Substitutions in a minibinder against a Flavobacterium Knr4/Smi1-like protein

The target was a Knr4/Smi1-like domain-containing protein from an unclassified Flavobacterium, and the sequence used may be one domain of it. Its binding site consisted of a helix near the C-terminus and the neighboring strands and loops.

Target sequence: MINDLKNLMSSLDDEFGGDIGFIKPCNDNLVDEAEKQLDCKLPTVFKQFYQEESNGLRIDNKVIYSIYDEKQKKTFSENLQRANDPKTSYWFKFKPEIFNDYLVIGSDGEICFAIYKHRELDNPTIYICENPNAKKDVILEKLDFGLVDLIKVMVDNAFN

Starting minibinder, 63 residues: GSQRVLLDVVTDDGSEYKFFLRLAASATDEEVEAYAADFAARRFARNGKRVESRRVTLIRKRN

The predicted pose of the binder on its target:
């Protein structure tokens, strides 16, 4: 799992380097500050992604949110902290209580991707929500994969 | 309505690929399978690769 992330990201750099805008990884303090702001521990695979591979990722209309970094202008408008603060988030406008249980980690336009907050997992399963701003019956569907596979889908839909 | 599926493909060189696909909610399982087979065959023929196996998993269906 963790080795799978490193292998995938290295392969992407080798094949698509200039076409994928990798963002400078976070230092440890930045991840720790994000966890405090979110009141949420990030799973191991997400910390590895942010600290060792890239501070977020955008391919076509899909994004894995960056952690806010005042030194990186790319993180100012789209970042994990804004996406999960009910005051600033585009998501769950009519059901902000969903943020109590789920952390939104990315988007595909009007669709969001999230993880469940209340488990200490190394590689949590990704949830997809196709109707995040519905007034009722907001539904998060559990995918059968985690972050590494989500990045793979992002790449394969765009480039393969 | 629509349905969203995950398509997993393995090509004859052992490479693995994952795609989100979207089809009409009215598409039958047989129609979904046929669409996925055609999508994969067309996608990889351009690169001289042959599909070795594939699997379709339903993610969500909205009527």
């Amino acid at each position: 799992m963790i080795n799978d992330l490193k292998n995938l990201m290295s392969s992407l750099d080798d094949e698509f380097g200039g076409d994928i805008g990798f963002i400078k990884p976070c230092n440890d303090n930045l991840v720790d500050e994000a966890e405090k702001q979110l009141d949420c521990k990030l799973p191991t695979v997400f910390k590895q992604f942010y600290q060792e591979e890239s501070n977020g990722l955008r391919i076509d209309n899909k994004v894995i949110y960056s952690i806010y970094d005042e030194k990186q202008k790319k993180t100012f408008s789209e970042n994990l902290q804004r996406a999960n603060d009910p005051k600033t988030s585009y998501w769950f406008k009519f059901k902000p209580e969903i943020f109590n249980d789920y952390l939104v980690i990315g988007s595909d336009g009007e669709i969001c991707f999230a993880i469940y907050k209340h488990r200490e997992l190394d590689n949590p399963t990704i949830y997809i929500c196709e109707n995040p701003n519905a007034k009722k019956d907001v539904i998060l569907e559990k995918l059968d994969f985690g972050l590494v596979d989500l990045i793979k889908v992002m790449v394969d839909n765009a480039f393969n | 309505g629509s349905q969203r599926v995950l398509l997993d493909v393995v090509t004859d060189d052992g490479s693995e690929y994952k795609f989100f696909l979207r089809l009409a909610a009215s598409a039958t399982d047989e129609e979904v399978e046929a669409y996925a087979a055609d999508f994969a065959a067309r996608r990889f023929a351009r690169n001289g690769k042959r599909v070795e196996s594939r699997r379709v998993t339903l993610i969500r269906k909205r009527n």

The binder's second strand lay along the target helix, where binder Glu16, Lys18 and Phe20 made backbone hydrogen bonds to target Lys152, Asp156 and Asn157, respectively. Arg43, on the binder's helix, reached the target's C-terminal end, while the first and third strands met target loop residues including Glu130, Leu143 and Phe145.

All structures and changes in binding described here were computed, not measured. In each round a script made one substitution in the best binder so far, called the parent.

Round 1 changed Phe19 to Tyr in the second strand, and the variant was predicted to associate with the target more readily than its parent. Both rings rested against target Asp156, Asn157 and Asn160, but tyrosine also hydrogen-bonded to the Asn160 backbone. Its hydroxyl probably helped by adding a polar contact without sacrificing packing. Elsewhere, binder Arg60 gained a salt bridge to target Glu141, and binder Arg62 met target Asn131. Tyr19 was carried forward.

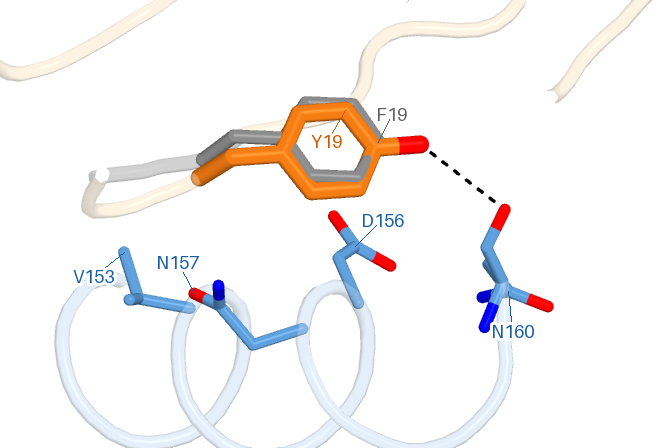
Phe19 to Tyr, with the old side chain in gray, the new one in orange, and target Val153, Asp156, Asn157 and Asn160 in blue. In every panel, a dashed line is a polar contact in that particular model; only those that persist from model to model count as bonds in the text.

Round 2 changed the adjacent Lys18 to His, and the predicted consequence for complex formation was a large loss. Lysine had lain against target Asp149 and Val153. Histidine kept the backbone bond to target Asp156 but leaned on Lys152 instead, while binder Glu16 lost its backbone bond and Arg60 its new salt bridge. A long, flexible, positive side chain may suit this partly hydrophobic, partly acidic spot better than a short ring. Lys18 stayed.

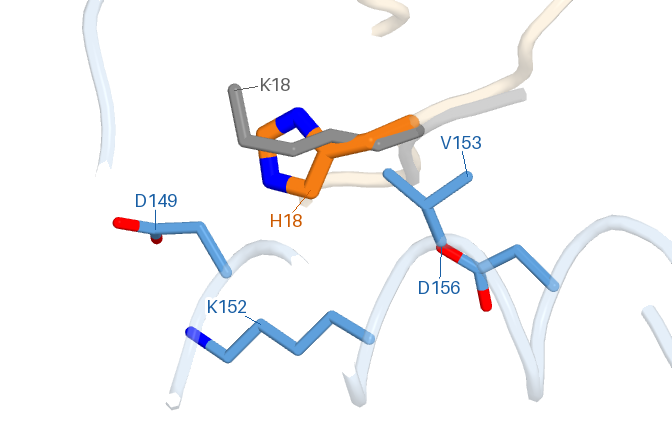
Lys18 to His, with target Asp149, Lys152, Val153 and Asp156.

Round 3 changed Arg4 to Leu in the first strand, which the model said strengthened the interface. Leucine still touched target Glu130 but could not form arginine's salt bridge with it. Binder Arg22 and Arg60 now paired with that glutamate, Arg60 leaving target Glu141 and Arg22 also bridging to target Asp108. Removing one positive charge from a crowded group may have let the others settle more favorably. Leu4 joined Tyr19 in the parent.

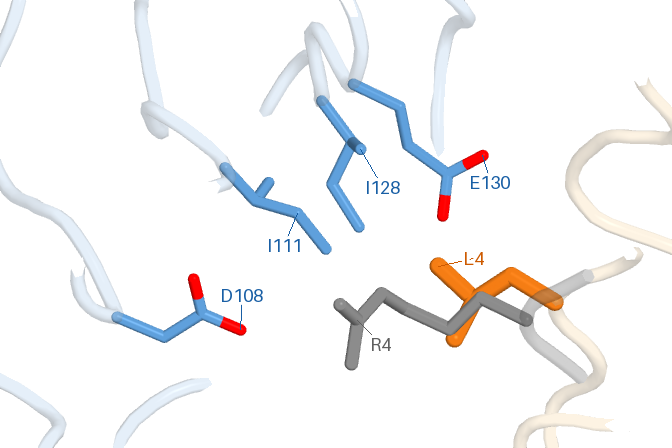
Arg4 to Leu, with target Asp108, Ile111, Ile128 and Glu130.

Round 4 changed Asn47 to Gln in the binder's helix, and the variant was expected to associate about as readily as the parent. Asparagine had made no lasting contact with the target, whereas the longer glutamine reached the backbone of target Asn160. The new hydrogen bond brought no clear benefit, perhaps because it merely replaced one to water. The substitution was not kept.

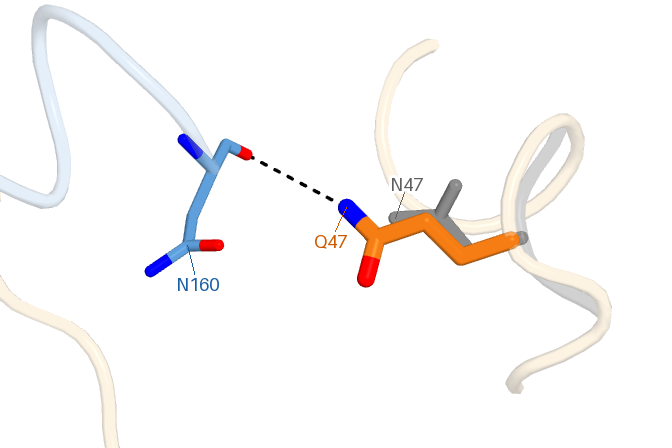
Asn47 to Gln, with target Asn160.

Round 5 changed Leu4 to Ile, and the computed effect on complex formation was a loss. Both isomers contacted target Glu130, but binder Ile59 lost a contact it had in the parent with target Ile128. Isoleucine branches closer to the backbone and may have fitted less comfortably, although the contacts offered little explanation. Leu4 stayed.

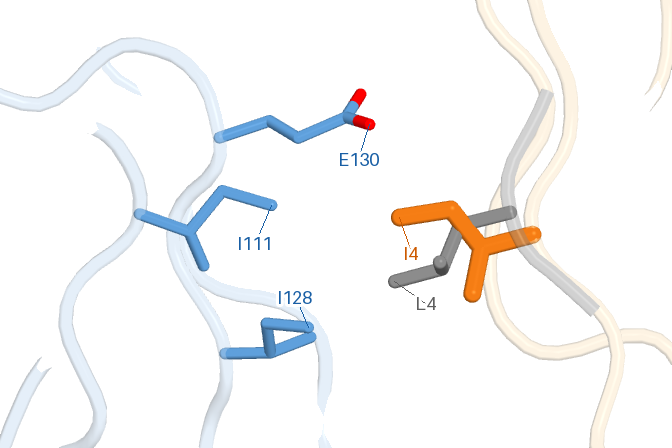
Leu4 to Ile, with target Ile111, Ile128 and Glu130.

Round 6 changed Leu4 to Lys, which greatly weakened the modelled interface. Lysine lay against target Ile128 as well as Glu130, but binder Arg22 lost its salt bridges to target Asp108 and Glu130, and binder Ile59 came away from Ile128. A positive charge here plausibly interfered with Arg22, as the original arginine may have done. The parent was unchanged.

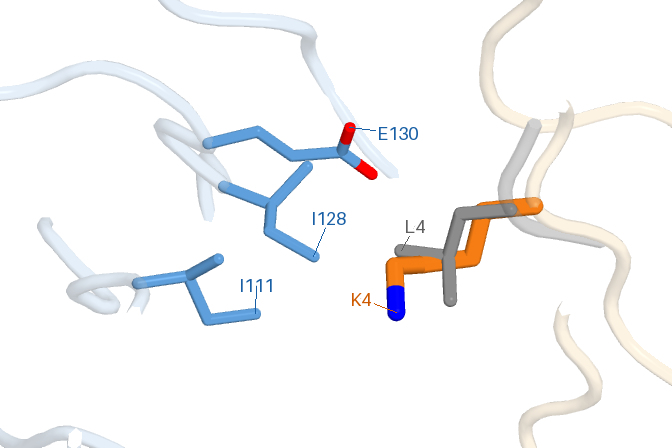
Leu4 to Lys, with target Ile111, Ile128 and Glu130.

Round 7 changed Arg60 to Ser in the third strand, giving a variant predicted to associate more readily than the parent. Arginine's packing and salt bridge with target Glu130 gave way to a hydrogen bond from serine. Binder Arg22 also lost its bridge to target Asp108, and binder Ile59 its contact with target Ile128, so contacts alone did not explain the gain. A small neutral residue may have engaged the glutamate with less crowding among the binder's arginines. Ser60 was carried forward with Leu4 and Tyr19.

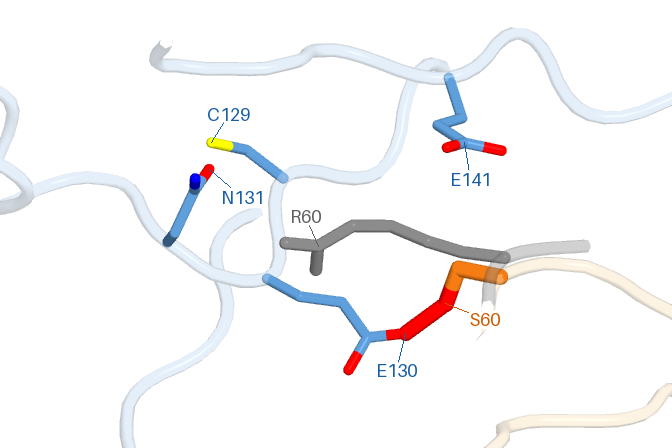
Arg60 to Ser, with target Cys129, Glu130, Asn131 and Glu141.

Round 8 tried Leu4 to Lys in this new parent, and the predicted result for complex formation was a loss. Leucine by now only grazed target Ile128 and Glu130. Lysine made firmer contact with Ile128, but the salt bridge between binder Arg22 and target Glu130 disappeared again. Positive charge at position 4 seemed unwelcome even with Arg60 gone, and leucine was retained.

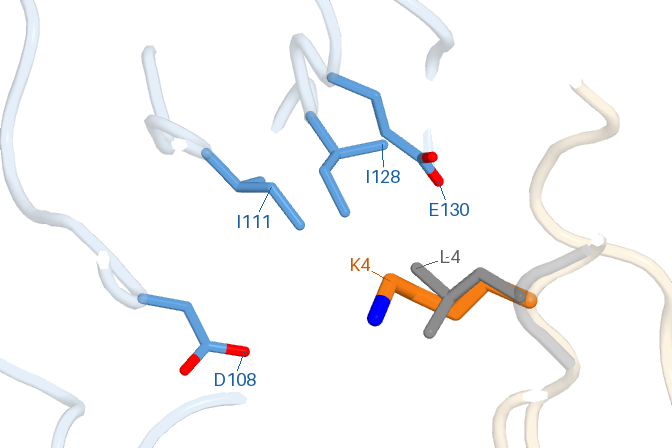
Leu4 to Lys, with target Asp108, Ile111, Ile128 and Glu130.

Round 9 changed Arg62 to Lys near the binder's C-terminus, which the model said left the interface about as strong as before. Each side chain rested against target Glu130 without a salt bridge, suggesting that either long, positive residue could fill the role. The parent kept Arg62.

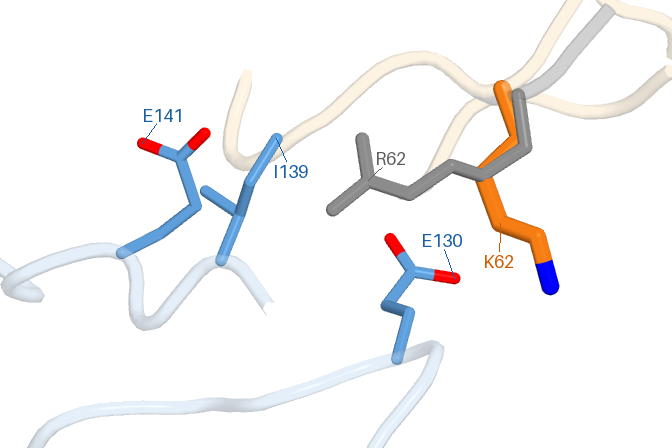
Binder Arg62 to Lys, with target Glu130, Ile139 and Glu141.

Round 10 changed Phe20 to Thr in the second strand, and the variant was expected to associate less readily than the parent. The phenyl ring had covered a hydrophobic patch formed by target Phe113, Phe145 and Val153. Threonine kept the backbone bond to target Asn157 and added a further hydrogen bond to it, but reached only Val153 within the patch. The polar gain apparently could not repay the lost aromatic packing. Phe20 stayed.

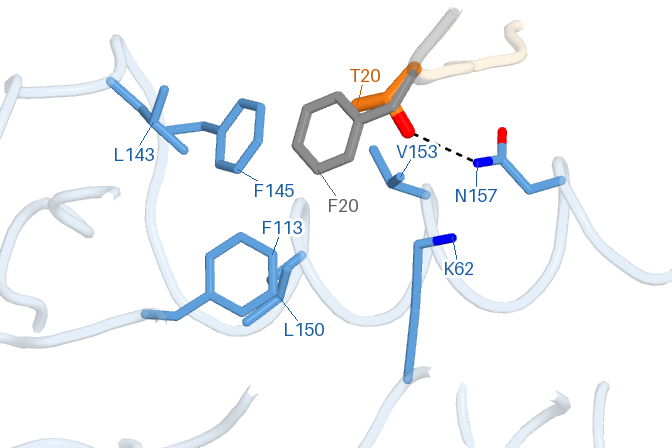
Phe20 to Thr, with target Lys62, Phe113, Leu143, Phe145, Leu150, Val153 and Asn157.

Round 11 changed Tyr19 to Glu, and the computed consequence for complex formation was a large loss. The variant could not be placed on the target with confidence, so its contacts were unknown. Likely causes were the removal of the ring and the arrival of a negative charge close to target Asp156. Tyr19 was retained.

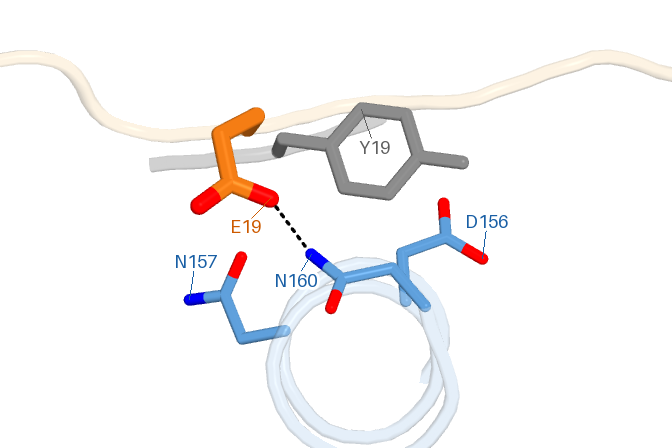
Tyr19 to Glu, with target Asp156, Asn157 and Asn160.

Round 12 changed Glu16 to Ala, early in the second strand, which left the modelled strength of the interface essentially intact. Alanine made the same backbone hydrogen bond to target Lys152, suggesting that the glutamate side chain had contributed little. The substitution was not carried forward.

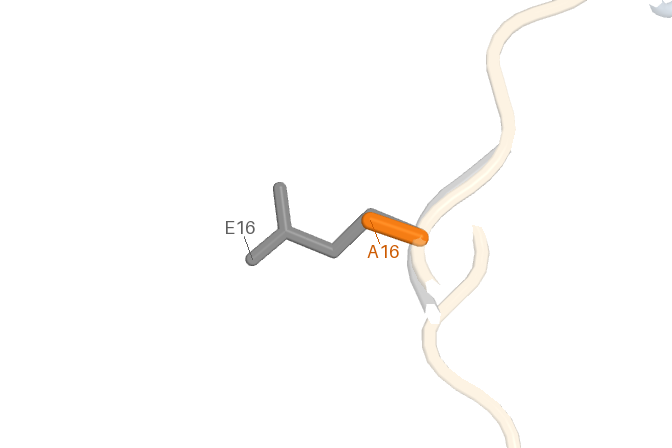
Glu16 to Ala, with no target residue close enough to be drawn.

Round 13 changed Glu16 to Val, and the variant was predicted to associate about as readily as the parent. The backbone bond to target Lys152 persisted. Valine generally favors strands, but that tendency brought no evident advantage here, and Glu16 stayed.

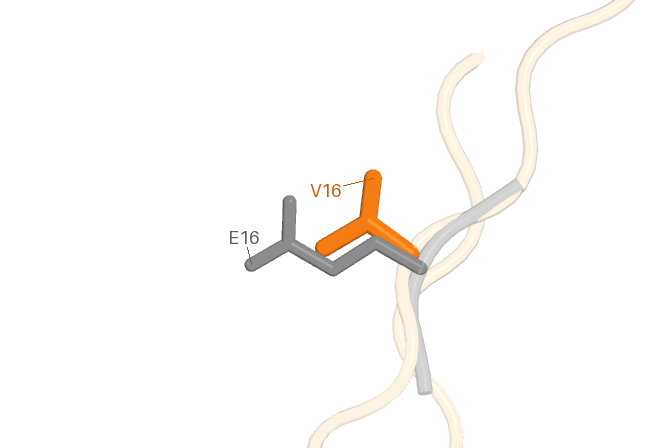
Glu16 to Val, with no target residue near enough to appear.

Round 14 changed Leu4 to Trp, and the expected effect on complex formation was a loss. Where leucine had only brushed the target, tryptophan pressed against target Ile111 and Glu130 and hydrogen-bonded to the latter. Binder Ile59 also regained target Ile128. However, binder Arg22 lost its salt bridge to Glu130, so the bulky ring may have displaced something more valuable than it supplied. Leu4 was retained.

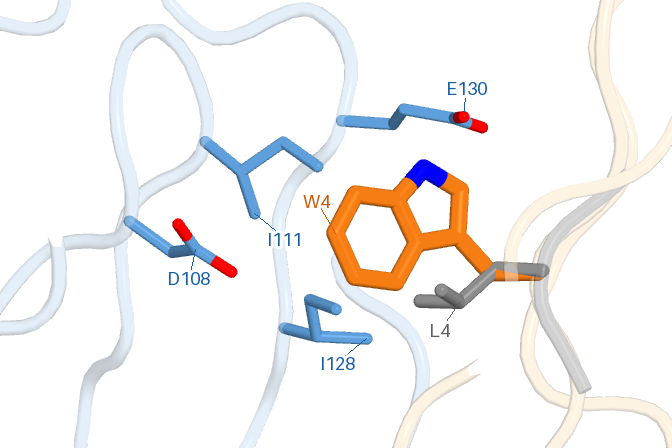
Leu4 to Trp, with target Asp108, Ile111, Ile128 and Glu130.

Round 15 changed Glu16 to His, which according to the model made little difference to the interface. Like alanine and valine, histidine preserved the backbone bond to target Lys152. Tolerance of such different side chains pointed to a position that acted through its main chain. The parent was unchanged.

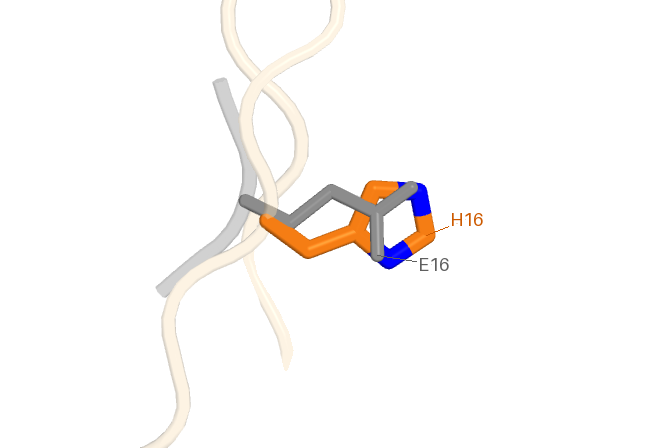
Glu16 to His, with no target residue within drawing distance.

Round 16 changed Ile59 to Val in the third strand, giving a variant computed to associate about as readily as the parent. Isoleucine had rested on target Leu143, and valine touched both Leu143 and Ile128. Either branched hydrophobic residue seemed adequate for this nonpolar surface, and Ile59 stayed.

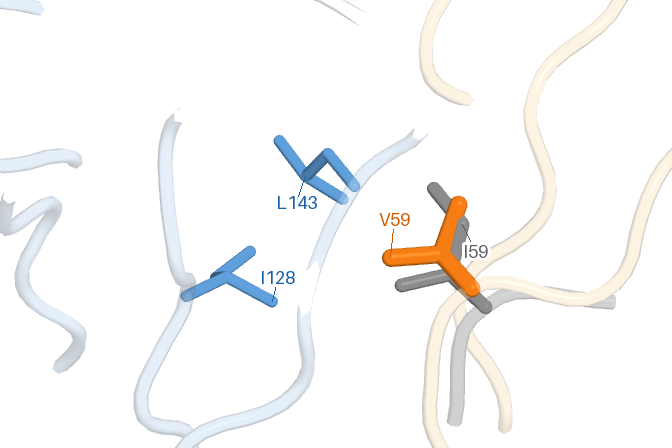
Ile59 to Val, with target Ile128 and Leu143.

Round 17 changed Tyr19 to Asn, and the predicted consequence for complex formation was a large loss. Asparagine hydrogen-bonded to target Asn157 and the backbone of Asp156, but gave up the ring's packing and the bond to Asn160. Binder Arg43 also lost its bond to the backbone of target Asn157. Since neutral asparagine and charged glutamate both fared badly, the missing ring was probably the shared problem. Tyr19 stayed.

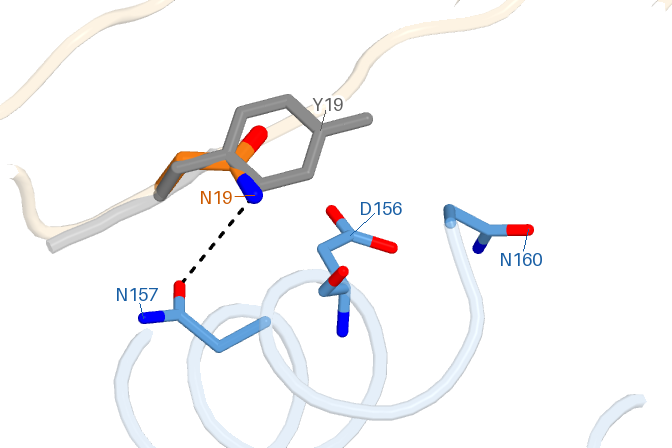
Tyr19 to Asn, with target Asp156, Asn157 and Asn160.

Round 18 changed Ser60 to Lys, which the model said weakened the interface. Lysine lay against target Glu130 and Glu141 and formed a salt bridge with the latter, but serine's hydrogen bond to Glu130 was gone. With arginine also behind serine, the position appeared to prefer a short polar side chain to a long positive one, despite its acidic surroundings. Ser60 was retained.

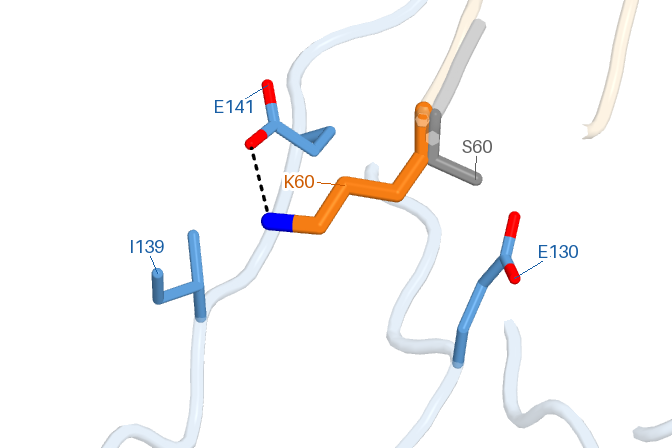
Ser60 to Lys, with target Glu130, Ile139 and Glu141.

The best design overall came from round 7 and combined Arg4 to Leu, Phe19 to Tyr and Arg60 to Ser. It was predicted to bind far better than the starting design, and its interface was modelled with confidence.

Final sequence: GSQLVLLDVVTDDGSEYKYFLRLAASATDEEVEAYAADFAARRFARNGKRVESRRVTLISKRN

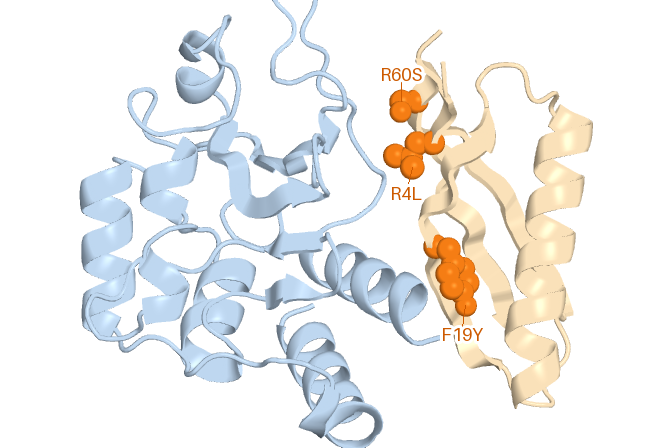
The whole final complex, with the target in pale blue, the binder in pale orange, and the substituted side chains Leu4, Tyr19 and Ser60 as orange spheres.

Against this target, the predictions favored a binder strand held along the C-terminal helix by backbone hydrogen bonds, with positions 18 to 20 carrying much of the interface. They favored a long lysine at 18 against target Asp149, Lys152 and Val153, an aromatic ring at 19, preferably tyrosine for its bond to target Asn160, and phenylalanine at 20 on target Phe113, Phe145 and Val153. Binder Leu6, Tyr17 and Arg43 also made contact but were never varied. Position 16 accepted every side chain tried, and positions 47, 59 and 62 accepted conservative substitutions.

Around target Glu130, the predictions favored a less crowded set of positive charges, with leucine at binder position 4, serine at 60 and Arg22 supplying the salt bridge. They argued against arginine or lysine at 4 and 60, isoleucine or tryptophan at 4, histidine at 18, and smaller polar or acidic replacements for the rings at 19 and 20, even where a replacement brought a new hydrogen bond or salt bridge.